Side-chain swaps in a nanobody against an Ahrensia GP-PDE protein

The target is a GP-PDE domain-containing protein from Ahrensia.

Target sequence: MSDLSFLTRSPIAHRGLHDGNKAVFENSMAAMLAAVEHGYAIELDVQLSGDDRAMVFHDSKLGRVTANQNPVKALKASELAEITLGGTSDVVNTLEEVLHAVNGKVSVVIEMKGDGNQADAERLARAVAGAVEDYNGEVAVMSFEHDLLQAFRATGSKCPLGLTALGVDDAALEKHRAALDYGIEFVSFYVKELPNAFVSEVREIHKMPVITWTVRTQDDVALTNQYADQMTFEGFLP

Starting nanobody, numbered sequentially along the chain: QVQLVETGGGLVQPGGSLRLSCTASGFTLSKSSNTWYRQAPGKQRELVAVIRNFEPEINYTDSVRGRFTISRDNTKNMVYLQMNSLKPEDTAVYYCNVYTEGSWGQGTQVTVSS

Computed backbone of the complex, before any changes:
């Protein structure tokens, strides 16, 4: 069993330490370096580019936080590197560029974003596994998408793998439990649905750490302290 | 299609023992984590014991630790739950389950009463 104490040691900055996309944008290099400066762990999102690179970006399409309206997958990494986030000088970075800049100073939790296509899941999983293979820092990988979890484990990477989840009806709980057979070692669960049977089973019986998302209020902090092991936070300094 | 069949339940005095068995058809039990859950009247189904599909992870809920033992016989494709020092609060329908398939059997009733 891997030593996963790094996942619970420090609060985790959701998409880096941003200010709500005013001067410092989510998933930007500036947000990552701000998290490093404050000593927070980093959660970040990765999407597949048109040339099979892992790009640090949350949405499948660029238009919410850039002037470009294309899907991330429609552009090569070199084209994405020219696209600025809002009115800032920050651009869309590769996962490798962000990991190099963080340089092991804080832990990084990487969320892989799926598009429902198995071949794309395999490509993204390989890109992420390649990026973390020689990285000397503390890093973990997670996803909501079961095909990405299985694809990542199939790469042979030893990087810790986790399930990102929400939903507490019977069908959702059964789906979450199925992920335990994919070799996951931690869970990131929606804070508003605590407590629940799956998180209790994971922590108390499977002996896995549980982190929460996205903690924005003191009530969310209290739920995390009572029923989980660490928060992924946004919008305040814990 | 995966089918799970639980047997071995019954009525027993406090302090007694029972051994539950689970057979699977359509599925090799060693390919998934194997579990025992229980459901008392008016309560939600709860996980009691697990053998993970990778080694050597056997775990129990705290209320049964030291009294219950989960085991698997791969040659017979069977999972067992040995229940010792039974208490009235162990009264429930017991279900075996495999995580990958999500199927539930009908369960086997365990009643602990004087």
């Amino acid at each position: 069993m891997s030593d996963l104490s790094f996942l619970t040691r420090s609060p985790i900055a959701h998409r880096g330490l941003h200010d709500g996309n005013k001067a410092v944008f989510e998933n930007s290099m500036a947000a990552m370096l701000a998290a490093v400066e404050h000593g927070y762990a980093i959660e970040l999102d990765v999407q597949l580019s048109g040339d099979d690179r892992a790009m640090v970006f949350h949405d499948s399409k660029l238009g919410r936080v850039t002037a470009n309206q294309n899907p991330v997958k429609a552009l090569k990494a070199s084209e994405l590197a020219e696209i600025t986030l809002g009115g800032t000088s920050d651009v869309v970075n590769t996962l490798e560029e962000v990991l190099h800049a963080v340089n092991g100073k804080v832990s990084v939790v990487i969320e892989m974003k799926g598009d429902g296509n198995q071949a794309d899941a395999e490509r993204l999983a390989r890109a992420v596994a390649g990026a973390v293979e020689d990285y000397n820092g503390e890093v973990a990988v997670m996803s909501f998408e079961h095909d990405l979890l299985q694809a990542f484990r199939a790469t042979g990477s030893k990087c810790p793998l986790g399930l990102t989840a929400l939903g507490v009806d019977d069908a959702a709980l059964e789906k979450h439990r199925a992920a335990l057979d994919y070799g996951i070692e931690f869970v990131s669960f929606y804070v508003k649905e605590l407590p629940n049977a799956f998180v209790s089973e994971v922590r108390e019986i499977h002996k896995m750490p549980v982190i929460t998302w996205t903690v924005r209020t003191q009530d969310d902090v209290a739920l995390t302290n009572q029923y989980a092991d660490q928060m992924t936070f946004e919008g305040f300094l814990p | 299609q995966v089918q799970l069949v639980e047997t071995g339940g019954g009525l027993v005095q406090p302090g007694g023992s029972l051994r539950l068995s689970c057979t699977a058809s359509g599925f090799t039990l060693s390919k998934s984590s194997n579990t025992w859950y229980r459901q008392a009247p008016g309560k939600q189904r709860e996980l009691v014991a697990v053998i993970r599909n990778f080694e050597p992870e056997i775990n129990y809920t705290d209320s049964v630790r030291g009294r219950f033992t989960i085991s698997r016989d791969n040659t017979k494709n069977m999972v067992y739950l040995q229940m010792n020092s039974l208490k009235p609060e162990d009264t429930a329908v017991y279900y075996c389950n495999v995580y990958t398939e999500g199927s539930w059997g009908q369960g086997t009733q365990v009643t602990v009463s004087s």

Every structure here is modeled, and every statement about binding is a prediction from those models, not a measurement.

What happens when the nanobody takes F54V and P56G in CDR2? Predicted affinity is higher, and this design becomes the baseline. V54 only grazes the target's G183, as the phenylalanine did, and position 56 has no stable target contact before or after. The contacts do not explain the gain. Glycine in place of proline may let the loop settle differently, but neither swap can be credited alone.

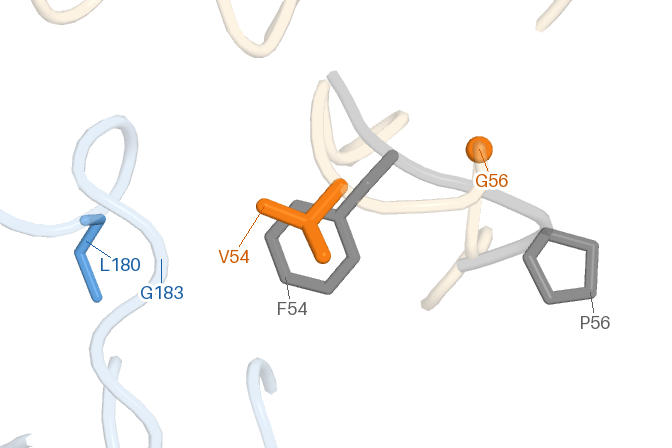
F54V and P56G near target residues L180 and G183, with old side chains in gray, new ones in orange and the target's residues in blue. The close-ups each come from a single predicted structure, whose polar contacts are dashed; the discussion ignores those that don't recur across predictions.

How does the baseline respond to S33Y in CDR1 and E55L in CDR2? Its predicted affinity is much lower, so both swaps are dropped. S33 hydrogen-bonds to the target's D181 through its backbone and side chain. Tyrosine keeps only the backbone bond, while pressing against target L180, D181 and H206, and the binder's L47 also reaches H206.

Meanwhile, the binder's R52 loses its bond to the L180 backbone, and N53 loses its hold on D181. Position 55 stays off the target, so crowding by the ring is a plausible cause, though the pair does not isolate it.

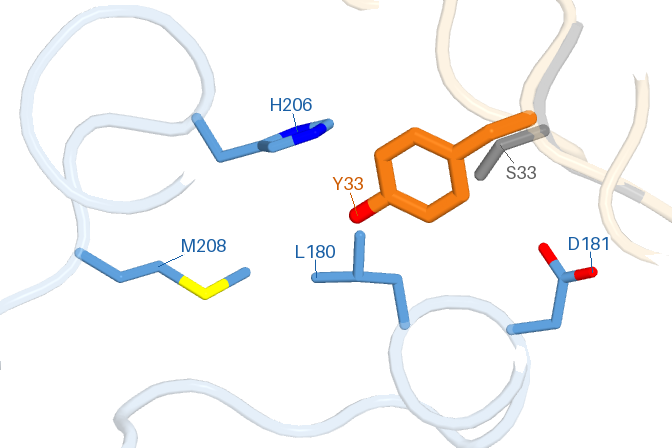
S33Y with target residues L180, D181, H206 and M208.

What does T100S do in CDR3? It gives higher predicted affinity and is carried forward. Threonine rests against the target's D181, whereas serine hydrogen-bonds to that residue through its own backbone. Removing a methyl group may give the loop room to sit more comfortably beside the aspartate.

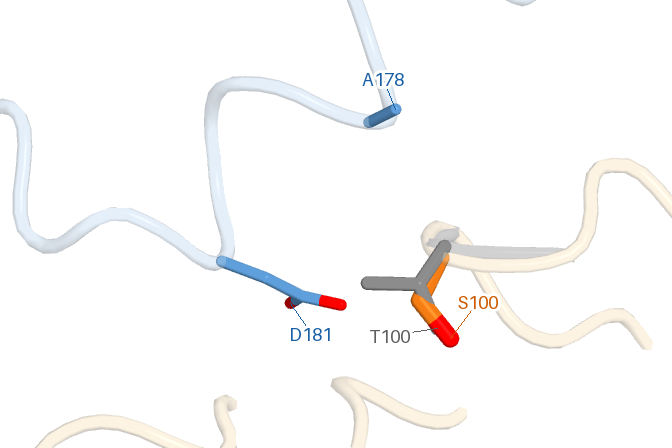
T100S with target residues A178 and D181.

How does N53D in CDR2 fare? Predicted affinity is far lower, and the baseline keeps N53. The asparagine lies against the target's D181 and hydrogen-bonds to its backbone. Aspartate has nearly the same shape, but it lacks the amide donor and puts a negative charge beside D181. Repulsion and the lost bond probably both contribute.

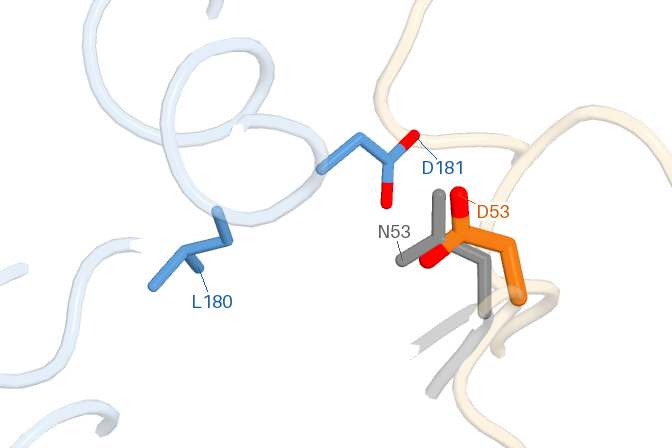
N53D beside the target's L180 and D181.

What comes of E55D in the same loop? The design has higher predicted affinity and becomes the baseline. The swap shortens the side chain while keeping its charge, and neither version makes lasting contact with the target. Elsewhere, the binder's R52 and N53 lose their hydrogen bonds to the backbones of target L180 and D181, respectively. The contacts leave this gain unexplained.

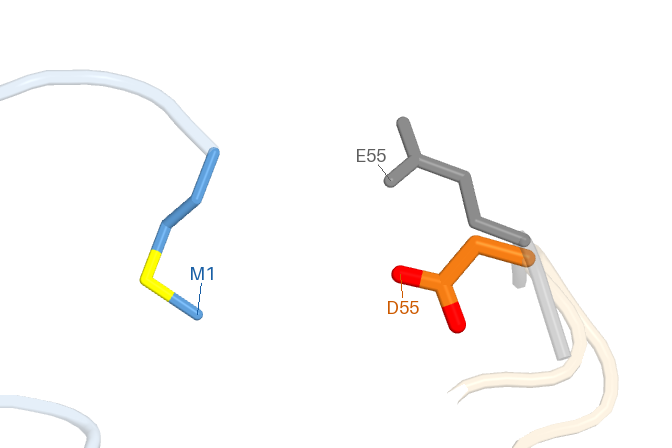
E55D with target residue M1.

What if N59I in CDR2 is paired with S100R in CDR3? Predicted affinity is lower, and neither swap is kept. Isoleucine sits against the target's I205, as asparagine did. S100 only brushes target D181 in this baseline, while arginine packs against both D181 and Y182. The binder's Y99 also gains contact with D181, and its R65 is no longer close to the like-charged target K207. These changes look helpful, so the contacts do not account for the loss.

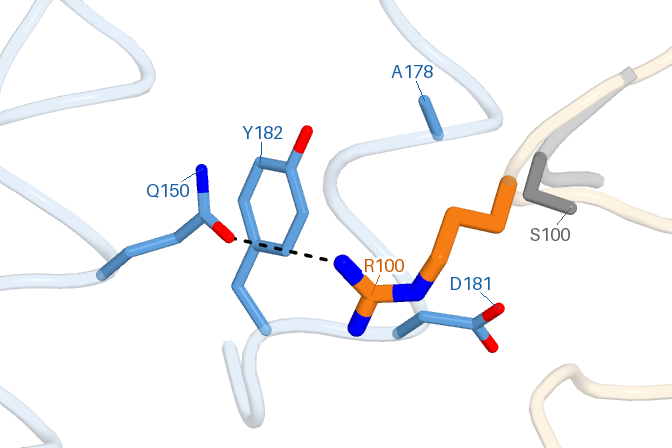
S100R with target residues Q150, A178, D181 and Y182.

Where do Y99Q and G102K, both in CDR3, take the design? They lead to much lower predicted affinity, and the baseline stands. Y99 nestles against the target's R177, L180 and H206 and hydrogen-bonds to H206, while G102 hardly reaches target E174. The variant cannot be placed reliably on the target, so its contacts are unknown. Losing the aromatic ring is a likely cause, although the new lysine may contribute.

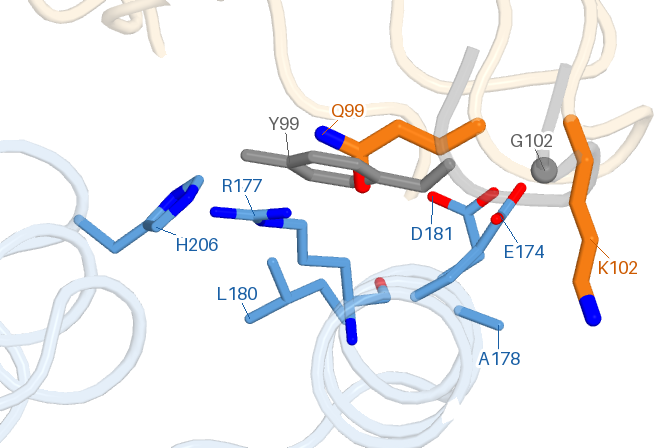
Y99Q and G102K with target residues E174, R177, L180, D181 and H206.

What is the effect of R52G in CDR2 with S100G in CDR3? Predicted affinity is far lower, and the pair is discarded. In the baseline, R52 lies against the target's H206 and hydrogen-bonds to its side chain and backbone, while S100 has only a glancing contact with target D181. No dependable bound arrangement emerges for the variant. The glycines remove side chains and may also loosen their loops, and their effects cannot be separated.

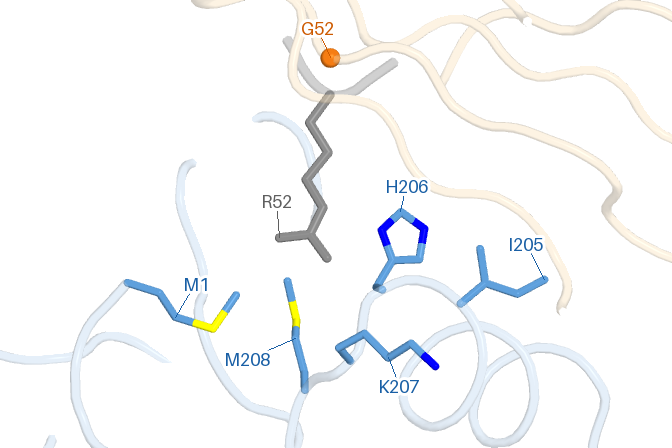
R52G laid onto the earlier design's pose, with target residues M1, I205, H206, K207 and M208.

How do S32K in CDR1 and R52N in CDR2 work out together? This design has much lower predicted affinity and is set aside. S32 hydrogen-bonds to the target's D181, but lysine scarcely meets it despite the opposite charge. N52 loses the contacts that arginine made with target H206, and the binder's Y37 stops packing against target R177. New hydrogen bonds from the binder's N53 and S100 to D181 apparently fail to compensate.

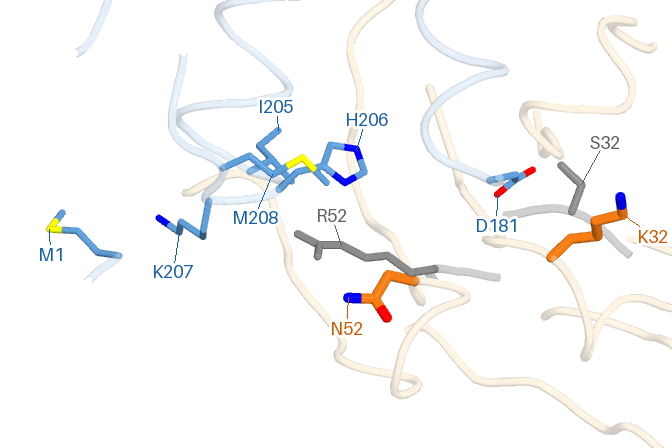
S32K and R52N with target residues including D181, I205, H206 and K207.

What does V50L change in CDR2? Predicted affinity is lower, so valine stays. V50 packs against the target's H206. Leucine touches both H206 and I205, and the binder's N59 gains a hydrogen bond to the I205 backbone. The added contacts do not explain the decline, though the longer side chain may fit this spot less comfortably.

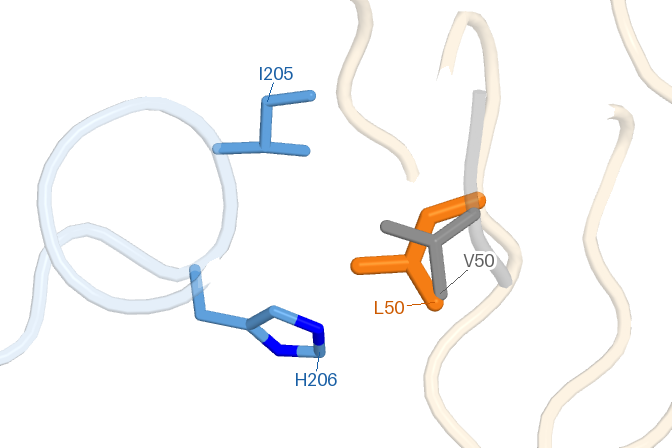
V50L beside the target's I205 and H206.

What follows from N53K and E57K in CDR2? Predicted affinity is higher, and both swaps join the baseline. N53 only skims the target's D181 by this stage, whereas K53 packs against it. Position 57 stays in marginal contact with target M1, and the binder's N59 gains a hydrogen bond to the backbone of target I205. A more positive loop plausibly suits the acidic D181, which agrees with the result for N53D, but neither lysine is tested alone.

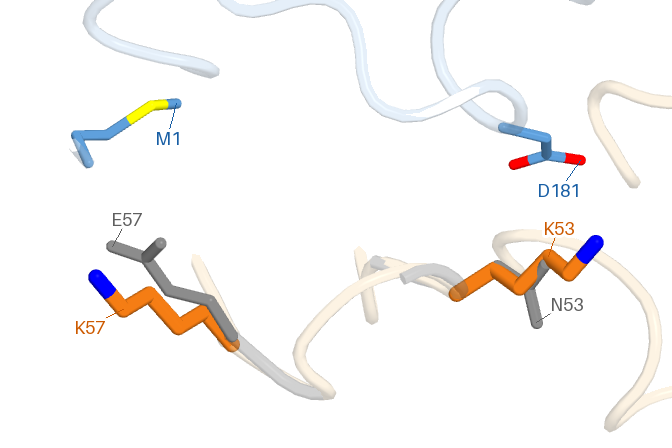
N53K and E57K with target residues M1 and D181.

How does a design with N59G in CDR2 and Y99F in CDR3 compare? Its predicted affinity is much lower, leaving the baseline unchanged. Glycine gives up the bond to the target's I205 backbone and most of the packing there. Phenylalanine still lies against target R177, L180 and H206 and adds D181, but it has no hydroxyl to bond with H206.

Elsewhere, the binder's Y37 loses its contacts with target E201, and W104 stops packing against target E174. The binder's D62 gains packing and a backbone hydrogen bond with target E204, which also brings like charges together. Either swap, or both, could be responsible.

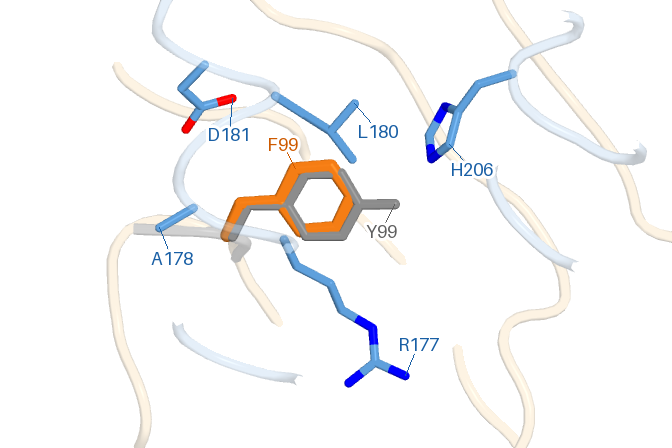
Y99F with target residues R177, A178, L180, D181 and H206.

What about S33N in CDR1 with Y99V in CDR3? Predicted affinity is far lower, and neither is carried forward. The swaps replace the serine that hydrogen-bonds to target D181 and the tyrosine that spans target R177, L180 and H206. The modeled placement is too uncertain to show new contacts. Valine is probably too short to stand in for the ring, but asparagine may share the cost.

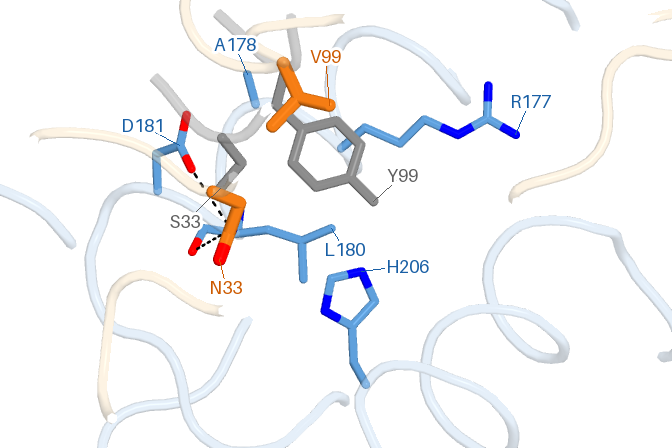
S33N and Y99V with target residues R177, L180, D181 and H206.

What does Y99G do on its own? It leaves predicted affinity much lower, so tyrosine is retained. Glycine has no side chain to cover the target's R177, L180 and H206 or to bond with the histidine, and the variant finds no convincing position on the target. This single swap suggests that Y99 anchors the interface.

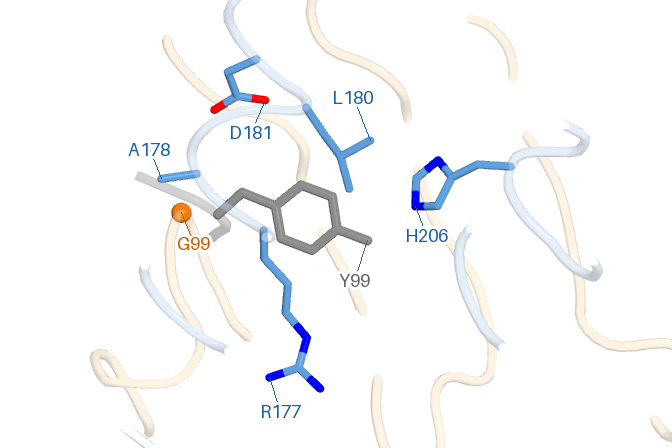
Y99G laid onto the earlier design's pose, with target residues R177, L180, D181 and H206.

How does Y99H turn out? Predicted affinity is much lower, and the swap is not adopted. Histidine keeps contact with the target's R177 and L180 and adds D181, but loses both the packing and the hydrogen bond with H206. A ring alone seems insufficient, perhaps because this smaller one lacks tyrosine's reach.

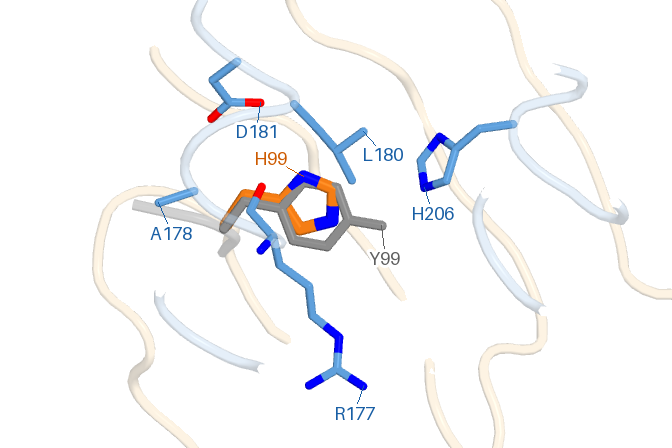
Y99H with target residues R177, A178, L180, D181 and H206.

What happens with Y99M? The design has far lower predicted affinity, and Y99 stays. Of tyrosine's target partners, methionine keeps only L180, losing R177 and H206. A flexible hydrophobic chain appears unable to replace a flat ring tipped with a hydrogen-bonding group.

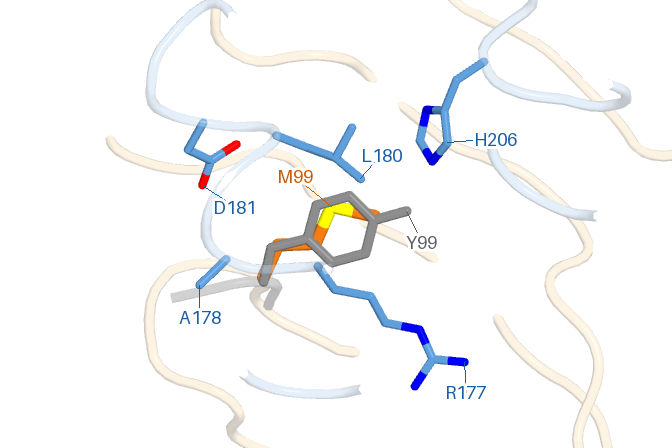
Y99M with target residues R177, A178, L180, D181 and H206.

The best design overall carries N53K, F54V, E55D, P56G, E57K and T100S, and its predicted affinity is much higher than the starting nanobody's.

Its sequence is: QVQLVETGGGLVQPGGSLRLSCTASGFTLSKSSNTWYRQAPGKQRELVAVIRKVDGKINYTDSVRGRFTISRDNTKNMVYLQMNSLKPEDTAVYYCNVYSEGSWGQGTQVTVSS

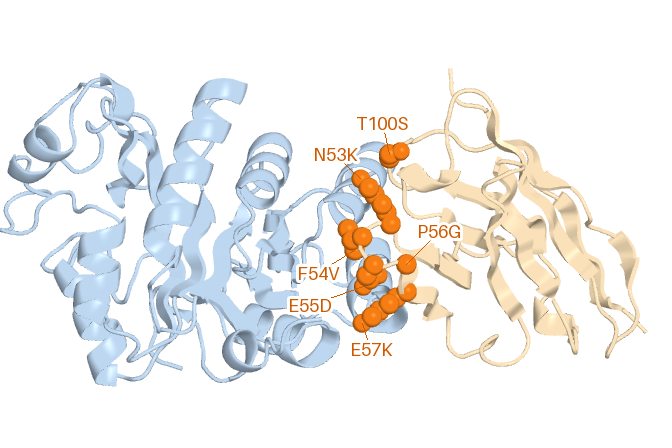
The whole final complex, with the target in pale blue, the binder in pale orange and side chains that differ from the start as orange spheres.

What does this target want from a binder? The predictions most clearly favor tyrosine at binder position 99, covering target R177, L180 and H206 and hydrogen-bonding to H206. Around target D181, they favor small hydrogen-bonding serines at binder positions 32 and 33, with serine also preferred to threonine at 100. Lysine at 53 and valine at 54 both rest on D181, though each arrived with another swap.

Along target I205 and H206, the favored binder has a compact V50, a long R52 and an N59 amide that bonds to the I205 backbone. Its framework contributes too, although no swap tests it: Y37 bonds to target R177 and E201, W104 bonds to target E174, and L47 and T61 lie against I205.

The predictions disfavor replacing Y99, placing an acid at 53 or enlarging V50 to leucine. With less certainty, because the swaps came in pairs, they also disfavor larger side chains at 32, 33 or 100 and the loss of R52 or N59. Extra contacts alone are no assurance of higher predicted affinity on this surface.